A tryptophan on a strand was the most distinctive residue of this site, which lay on a DUF4488 domain-containing protein from Flavobacterium. Around it were other strand residues, both greasy and polar, and several loops. The binder was a nanobody, numbered here sequentially along its chain. The effects described below are plausible predictions from a structural model; neither the structures nor the outcomes have been measured.

Target sequence: MKKNIPFLLLFFICSVLPPINAQSNIKNKTNLLEGIWLFKGQKTSDKPEMGFVPMNTGVLKIISSDGKFTNFTPNPYKIIIGTDGIGHIESDSIYIESVKHSVIPSLIGKDNRLIYKLRDNFLYLKFFLEKNALNQDVNIWIEEVWEKAQMPHQYFSETIK

Starting nanobody sequence: QVQLQESGGGLVQAGGSLRLSCTVSGRTFSNDLLGWFRQAAGKGREFVAAMRWDGSSTYHTDSVKGRFTISKDSAKNTMYLQMNSLKPEDTAVYYCAHMKLLSLYGAFLAIYNWGQGTQVTVSS

The two are predicted to dock like this:
Amino acid sequence: MKKNIPFLLLFFICSVLPPINAQSNIKNKTNLLEGIWLFKGQKTSDKPEMGFVPMNTGVLKIISSDGKFTNFTPNPYKIIIGTDGIGHIESDSIYIESVKHSVIPSLIGKDNRLIYKLRDNFLYLKFFLEKNALNQDVNIWIEEVWEKAQMPHQYFSETIK
Amino acid sequence: QVQLQESGGGLVQAGGSLRLSCTVSGRTFSNDLLGWFRQAAGKGREFVAAMRWDGSSTYHTDSVKGRFTISKDSAKNTMYLQMNSLKPEDTAVYYCAHMKLLSLYGAFLAIYNWGQGTQVTVSS
Repeated sequence: MKKNIPFLLLFFICSVLPPINAQSNIKNKTNLLEGIWLFKGQKTSDKPEMGFVPMNTGVLKIISSDGKFTNFTPNPYKIIIGTDGIGHIESDSIYIESVKHSVIPSLIGKDNRLIYKLRDNFLYLKFFLEKNALNQDVNIWIEEVWEKAQMPHQYFSETIK
Repeated sequence: QVQLQESGGGLVQAGGSLRLSCTVSGRTFSNDLLGWFRQAAGKGREFVAAMRWDGSSTYHTDSVKGRFTISKDSAKNTMYLQMNSLKPEDTAVYYCAHMKLLSLYGAFLAIYNWGQGTQVTVSS
């Protein structure tokens, strides 16, 4: 009698609730990469002798706790959202960005499979770039370095003038 | 801020030619890109061609290579797209764009501004 009642409740709950694996993945895994990230530069497979090339472009990546990502493209006159969509961690080394909106139309609806490594305040994203944003064949491995916005040791509260 | 004004669109028979112009104002030219995107009915905008304003590089999407040529007249602050051997699939609204590559090999592209667009219609 007692065994059947708990067992029926478990099956009943599982039977009536839709599988929400995407929500579980977002809650448990995307918080790992949550933050505001500044693009620091890249390394390319065609010129390994150069190592990481520092780049001060001002590109930002925001990854929110619900798995949304947003890349901000700098502009001398205004800040432009360049690309946004839904990200999720697939494994200990794979991060997927599914593009929903982009100022680069060829990226819309694409899934970007990124090899990630998180070390200290740095996020390393590695991917194979077949075609660039100008639809040019490049066919190289790119590794990007992103630096996390630092939490100050002490915040001060004051009105900004 | 750069302002962009397109012209030169119209109706043309398949196999024909058109030259699009993009007049640029308010721009300080450097290693930025100027280029063309197009949008066919019911589709998103796609890249067509671009050039660095200093003339050091040009870029063309595969479907237009050998048929389209991008060029500039610096004295007139005007970029041109010469479109030859036009096909019905080239039918679209063509947009001039002011852009910058923000990464090596162009994994990041900033698009700063768009023109208003000019219609190109290629009849069979």

The tryptophan was W146 of the target. In the starting model, F108 of the binder's CDR3 lay against it and against the target's F39 and E144. Elsewhere in CDR3, L104 and Y105 followed the strand residues Q42 and T44, while L101 and L109 met L134 in a target loop. Framework residue D62 formed a salt bridge with the target's K131. Each candidate below carried one change to the current lead, which at first was this starting design.

The first candidate carried Y to L at position 112, late in CDR3, where the tyrosine had rested on the target's N75 and P76. As long as this change was included, the binder was predicted to underperform the current lead, which was kept. L112 made only slight contact with K78, and the D62 salt bridge to K131 was also lost from the model. The likely reason was that leucine lacks the tyrosine's broad aromatic ring and its hydroxyl.

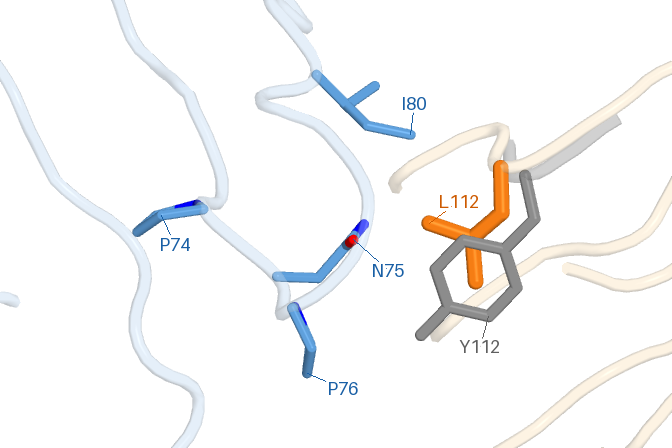
Close-up of Y to L at position 112, old side chain in gray and new one in orange, with target residues N75, P76 and I80 in blue. The close-ups each come from a single predicted structure, whose polar contacts are dashed; the text goes by what most predictions agree on, which may be fewer bonds.

The next candidate carried S to I at position 103 in CDR3, where the small serine had sat against the target's F39. As a result of this change, predicted affinity decreased sharply, and the current lead stayed. The model gave no reliable placement for the new binder, so no new contacts could be read. Isoleucine is bulkier than serine and cannot hydrogen-bond through its side chain, which may have suited this spot poorly.

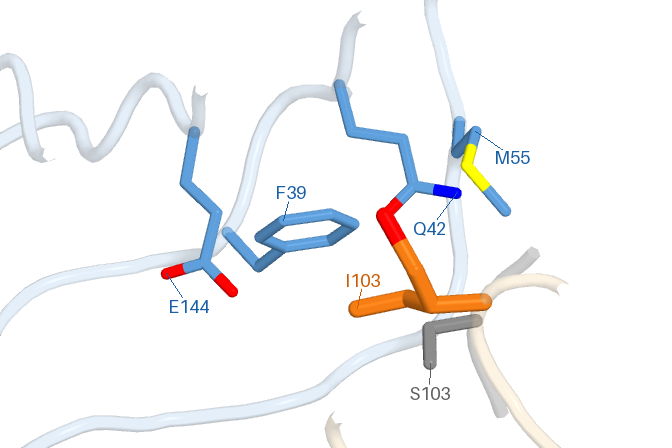
Close-up of S to I at position 103, with target residues F39, Q42 and M55.

I to V at position 111 followed. The isoleucine had only grazed the target's I80 and V103. Predicted affinity following this change, with the current lead as reference, was maintained, and the lead was not replaced. V111 settled against V103. Both side chains are branched and greasy, which probably explains why the swap mattered little.

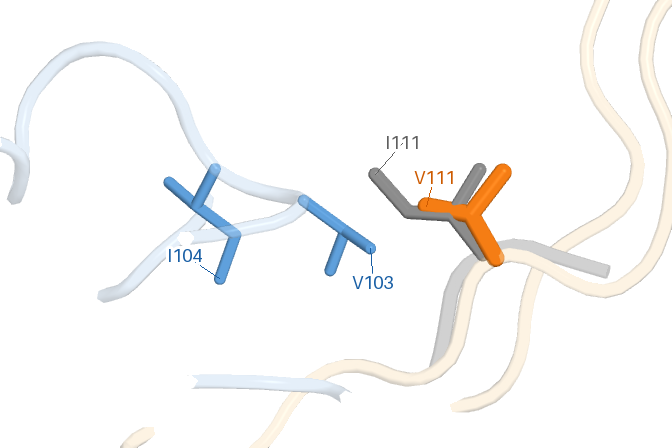
Close-up of I to V at position 111, with target residues V103 and I104.

The next change was A to Y at position 110, where the alanine had lightly touched the target's T73 and P74. Its modelled effect was strongly unfavorable for binding, and the current lead remained. The binder could no longer be placed with confidence. A large ring in place of a methyl group was probably too much for the space.

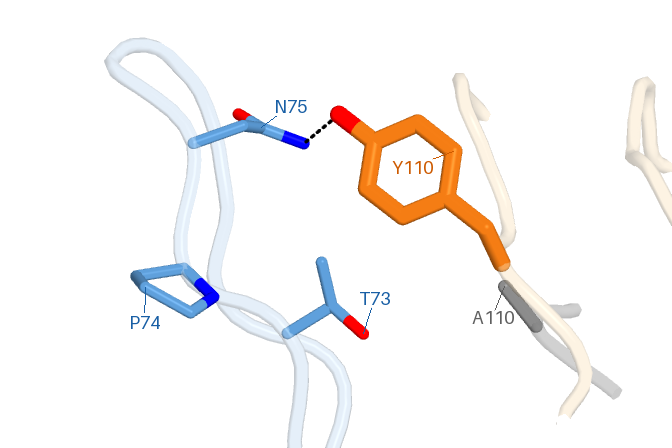
Close-up of A to Y at position 110, with target residues T73, P74 and N75.

The same alanine, with the same light contacts to T73 and P74, was then changed from A to P at position 110. As long as proline was present, the binder was predicted to fall far short of the current lead, which was retained. Again the model offered no dependable arrangement. Proline is not much larger than alanine, but it stiffens the backbone, and that may have disturbed the loop.

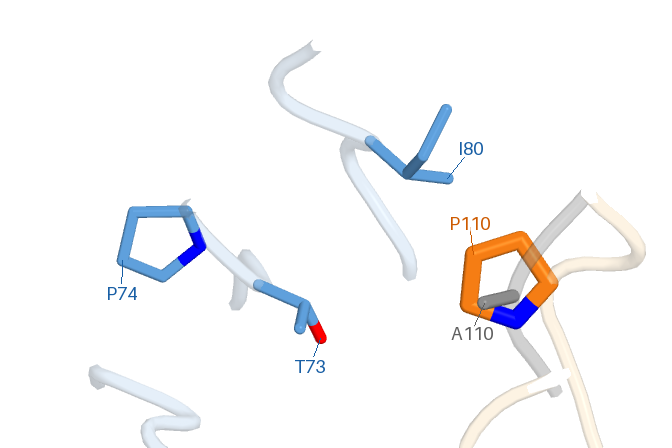
Close-up of A to P at position 110, with target residues T73, P74 and I80.

G to Q at position 106 came next. The glycine had joined its backbone to that of the target's A133 through a hydrogen bond. As a result of this change, predicted affinity decreased, and the current lead stayed in place. The binder shifted on the target: Q106 lay against L107 and N132, the bond to A133 was gone, and L104 lost its backbone hydrogen bond to Q42. Glutamine's added side chain probably could not be accommodated in the original arrangement.

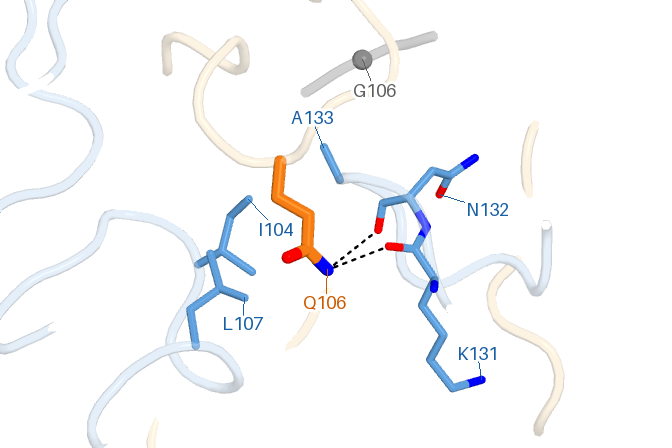
Close-up of G to Q at position 106, the old binder laid onto the new pose, with target residues L107, N132 and A133.

Another candidate carried L to R at position 109, where the leucine had nestled among the target's I104, A133 and L134. Predicted affinity following this change, relative to the current lead, decreased greatly, and the lead was unchanged. No trustworthy pose emerged. The likely cause was a positive charge placed among greasy neighbors.

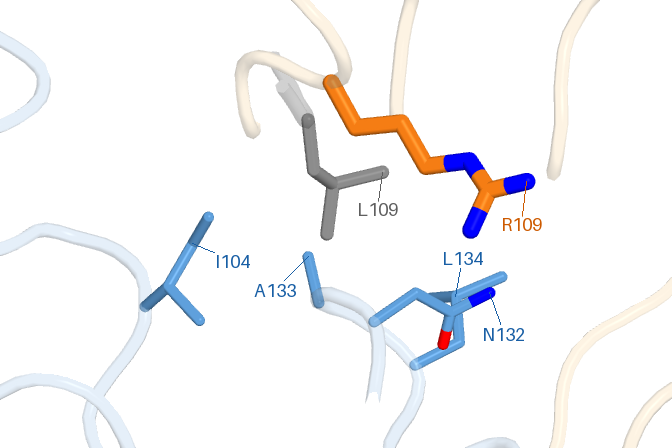
Close-up of L to R at position 109, the variant laid onto the earlier design's pose, with target residues I104, A133 and L134.

Position 112 was then revisited with Y to I, the tyrosine again starting against N75 and P76. The modelled effect was unfavorable for binding, and the current lead was kept. I112 made a backbone hydrogen bond to K78, but its side chain did not replace the tyrosine's contacts. As with leucine, the loss of the aromatic ring and hydroxyl was the likely cost.

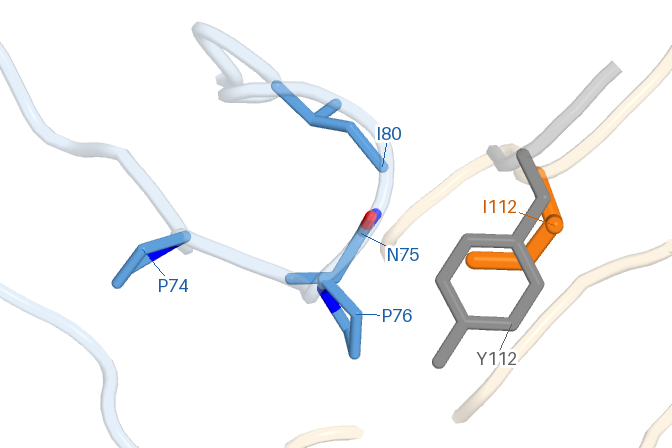
Close-up of Y to I at position 112, with target residues N75, P76 and I80.

The next change was A to V at position 107, in the middle of CDR3, where the alanine had just reached the target's F127 and L129. As long as valine was included, the binder was predicted to outbind the current lead, and this candidate took its place. V107 sat firmly against F127, although Y105 lost its backbone hydrogen bond to N132 and F108 its contact with E144. The larger greasy side chain probably filled this greasy patch better.

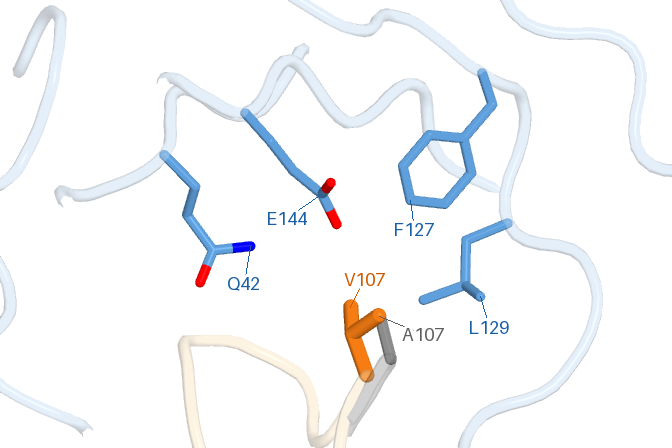
Close-up of A to V at position 107, with target residues F127 and L129.

On this new lead, L to W was introduced at position 102, where the leucine had touched the target's T57 and P74. As a result, predicted affinity decreased sharply, and the current lead remained. The model could not place the binder reliably. Tryptophan's much greater bulk was the probable problem.

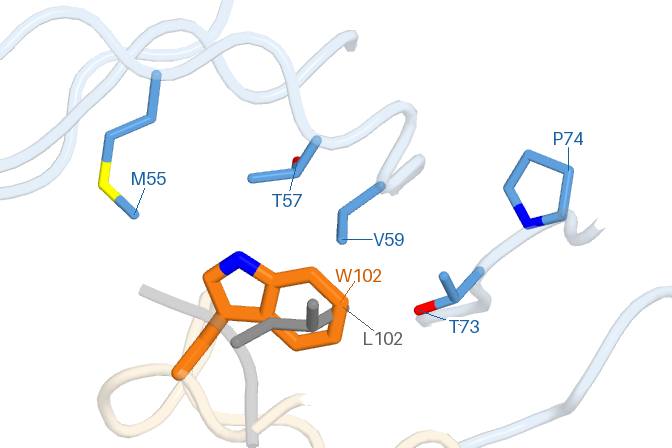
Close-up of L to W at position 102, with target residues T57, V59 and P74.

Position 103 was tried again, this time with S to D, the serine still lying against F39. Predicted affinity following this change, compared with the current lead, increased, and the candidate became the new lead. D103 settled beside the target's Q42 and M55. Y105 gained hydrogen bonds to T44 and, through its backbone, N132, while L104 lost its contacts with Q42 and T44. A polar, charged side chain probably suited the neighborhood of Q42.

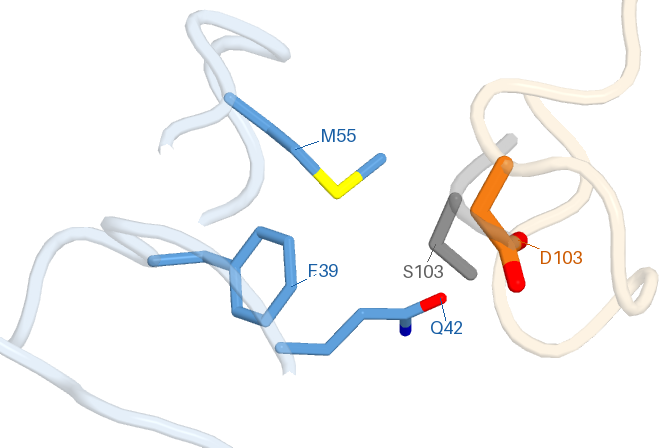
Close-up of S to D at position 103, with target residues F39, Q42 and M55.

The following candidate carried Y to Q at position 105. The tyrosine had hydrogen-bonded to the target's T44 and D46 and had also lain against I140. The modelled effect was neutral for binding, and the current lead was not replaced. Q105 kept the hydrogen bond to D46, the backbone bond to N132 and contact with I140, but lost the bond to T44. Glutamine can also hydrogen-bond, which probably allowed it to stand in for tyrosine.

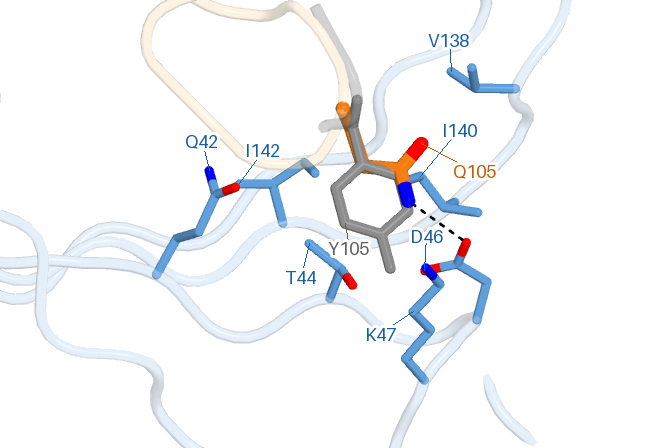
Close-up of Y to Q at position 105, with target residues T44, D46, I140 and I142.

D to N at position 103 was next, replacing the aspartate that had rested against Q42 and M55. As long as asparagine was present, the binder was predicted to underperform the current lead by a wide margin, so the lead was kept. N103 hydrogen-bonded to Q42 and still touched M55, so the contacts did not explain the size of the loss. The two side chains are similar in size, which leaves the missing negative charge as a possible, unproven reason.

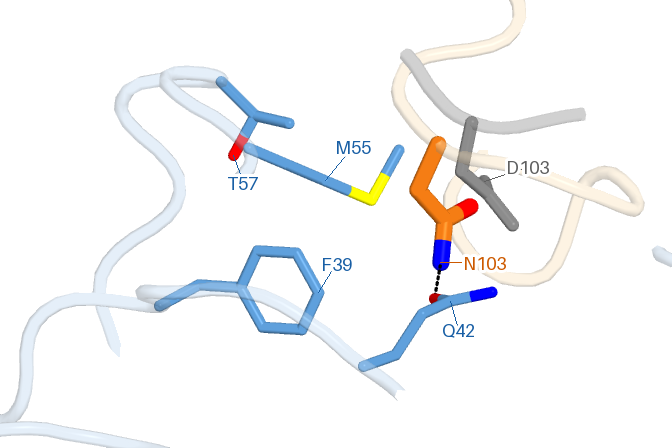
Close-up of D to N at position 103, with target residues Q42 and M55.

The same aspartate, again beside Q42 and M55, was then changed from D to Y at position 103. As a result, predicted affinity decreased sharply, and the current lead stayed. No firm placement was obtained. Tyrosine is much larger and carries no negative charge, and either difference could have contributed.

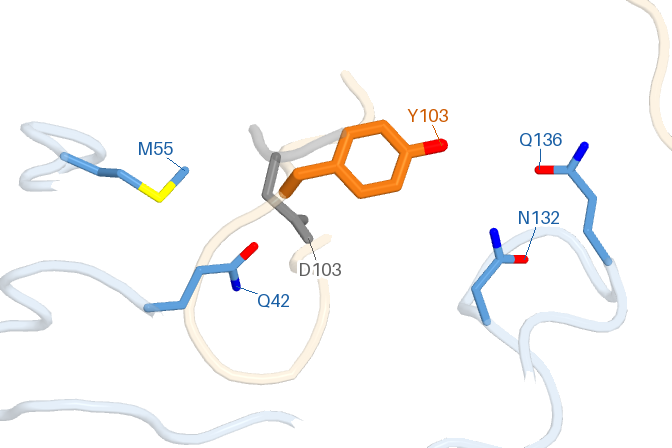
Close-up of D to Y at position 103, the variant laid onto the earlier design's pose, with target residues Q42 and M55.

Attention then moved to F108, which at this stage touched the target's F39, V59 and W146, and the change was F to H at position 108. Predicted affinity following it, with the current lead as reference, increased, and this candidate became the new lead. H108 stayed against V59 and W146 and added a hydrogen bond to E144. Histidine is aromatic but also polar, so it could probably serve both the greasy and the acidic neighbors.

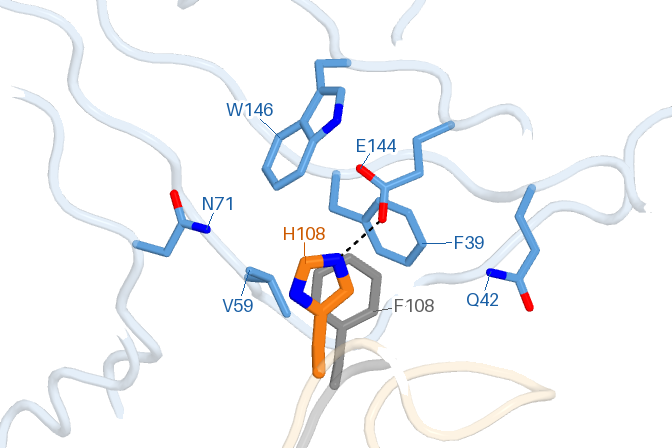
Close-up of F to H at position 108, with target residues V59, E144 and W146.

L to G at position 104 was tried on that lead. The leucine had lain against the target's V53 and M55, with a backbone hydrogen bond to Q42. The modelled effect was unfavorable for binding, and the current lead was retained. G104 kept no steady contact with the target, and D103 lost its hydrogen bond to Q42. Removing the greasy side chain was the likely cause.

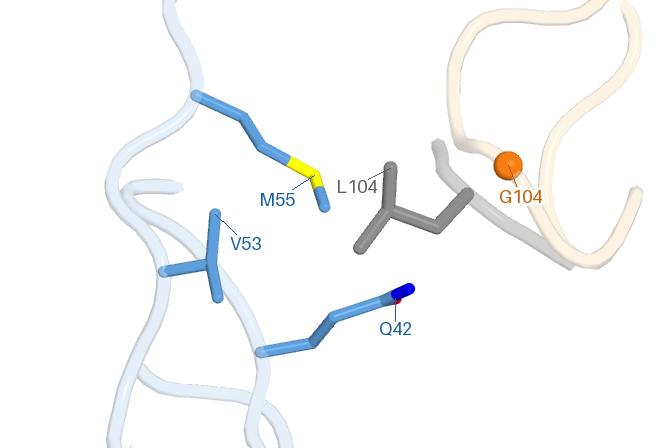
Close-up of L to G at position 104, with target residues Q42, V53 and M55.

Another candidate carried L to Y at position 33 in CDR1, where the leucine had only brushed the target's L134. As long as tyrosine was included, the binder was expected to trail the current lead by a wide margin, and the lead stood. Y33 lay more fully against L134, so the contacts did not explain the loss.

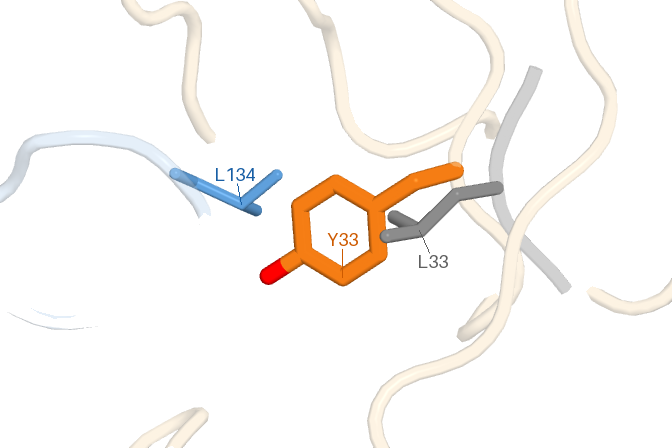
Close-up of L to Y at position 33, with target residue L134.

No further candidates followed. The best design carried A to V at position 107, S to D at position 103 and F to H at position 108, and was predicted to bind far better than the starting nanobody.

Final nanobody sequence: QVQLQESGGGLVQAGGSLRLSCTVSGRTFSNDLLGWFRQAAGKGREFVAAMRWDGSSTYHTDSVKGRFTISKDSAKNTMYLQMNSLKPEDTAVYYCAHMKLLDLYGVHLAIYNWGQGTQVTVSS

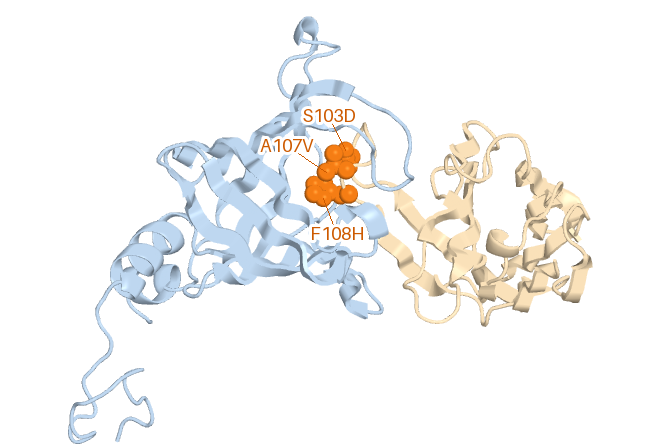
The whole final complex, target in pale blue and binder in pale orange, with the changed side chains at positions 103, 107 and 108 as orange spheres.

For this target, the predictions favored a binder whose CDR3 carried most of the interface. At position 108 they favored an aromatic side chain that was also polar, able to meet both W146 and E144. At position 107 they favored valine over alanine, against F127 and L129. At position 103 aspartate was preferred to serine, asparagine, isoleucine and tyrosine; negative charge is a reasonable but untested explanation.

Greasy side chains were favored at position 104, near V53 and M55, and at position 109, near A133 and L134, where a positive charge was predicted to be costly. Leucine also suited position 102 better than bulky tryptophan. Tyrosine was preferred to leucine or isoleucine at position 112, whereas position 105 accepted tyrosine or glutamine, both able to hydrogen-bond to D46. Position 111 tolerated either isoleucine or valine.

The predictions advised against replacing the glycine at position 106, against tyrosine or proline at position 110, and against tyrosine at position 33, the last for reasons the contacts left open. The salt bridge from D62 to K131 remained in the final model, but no change at position 62 tested its worth.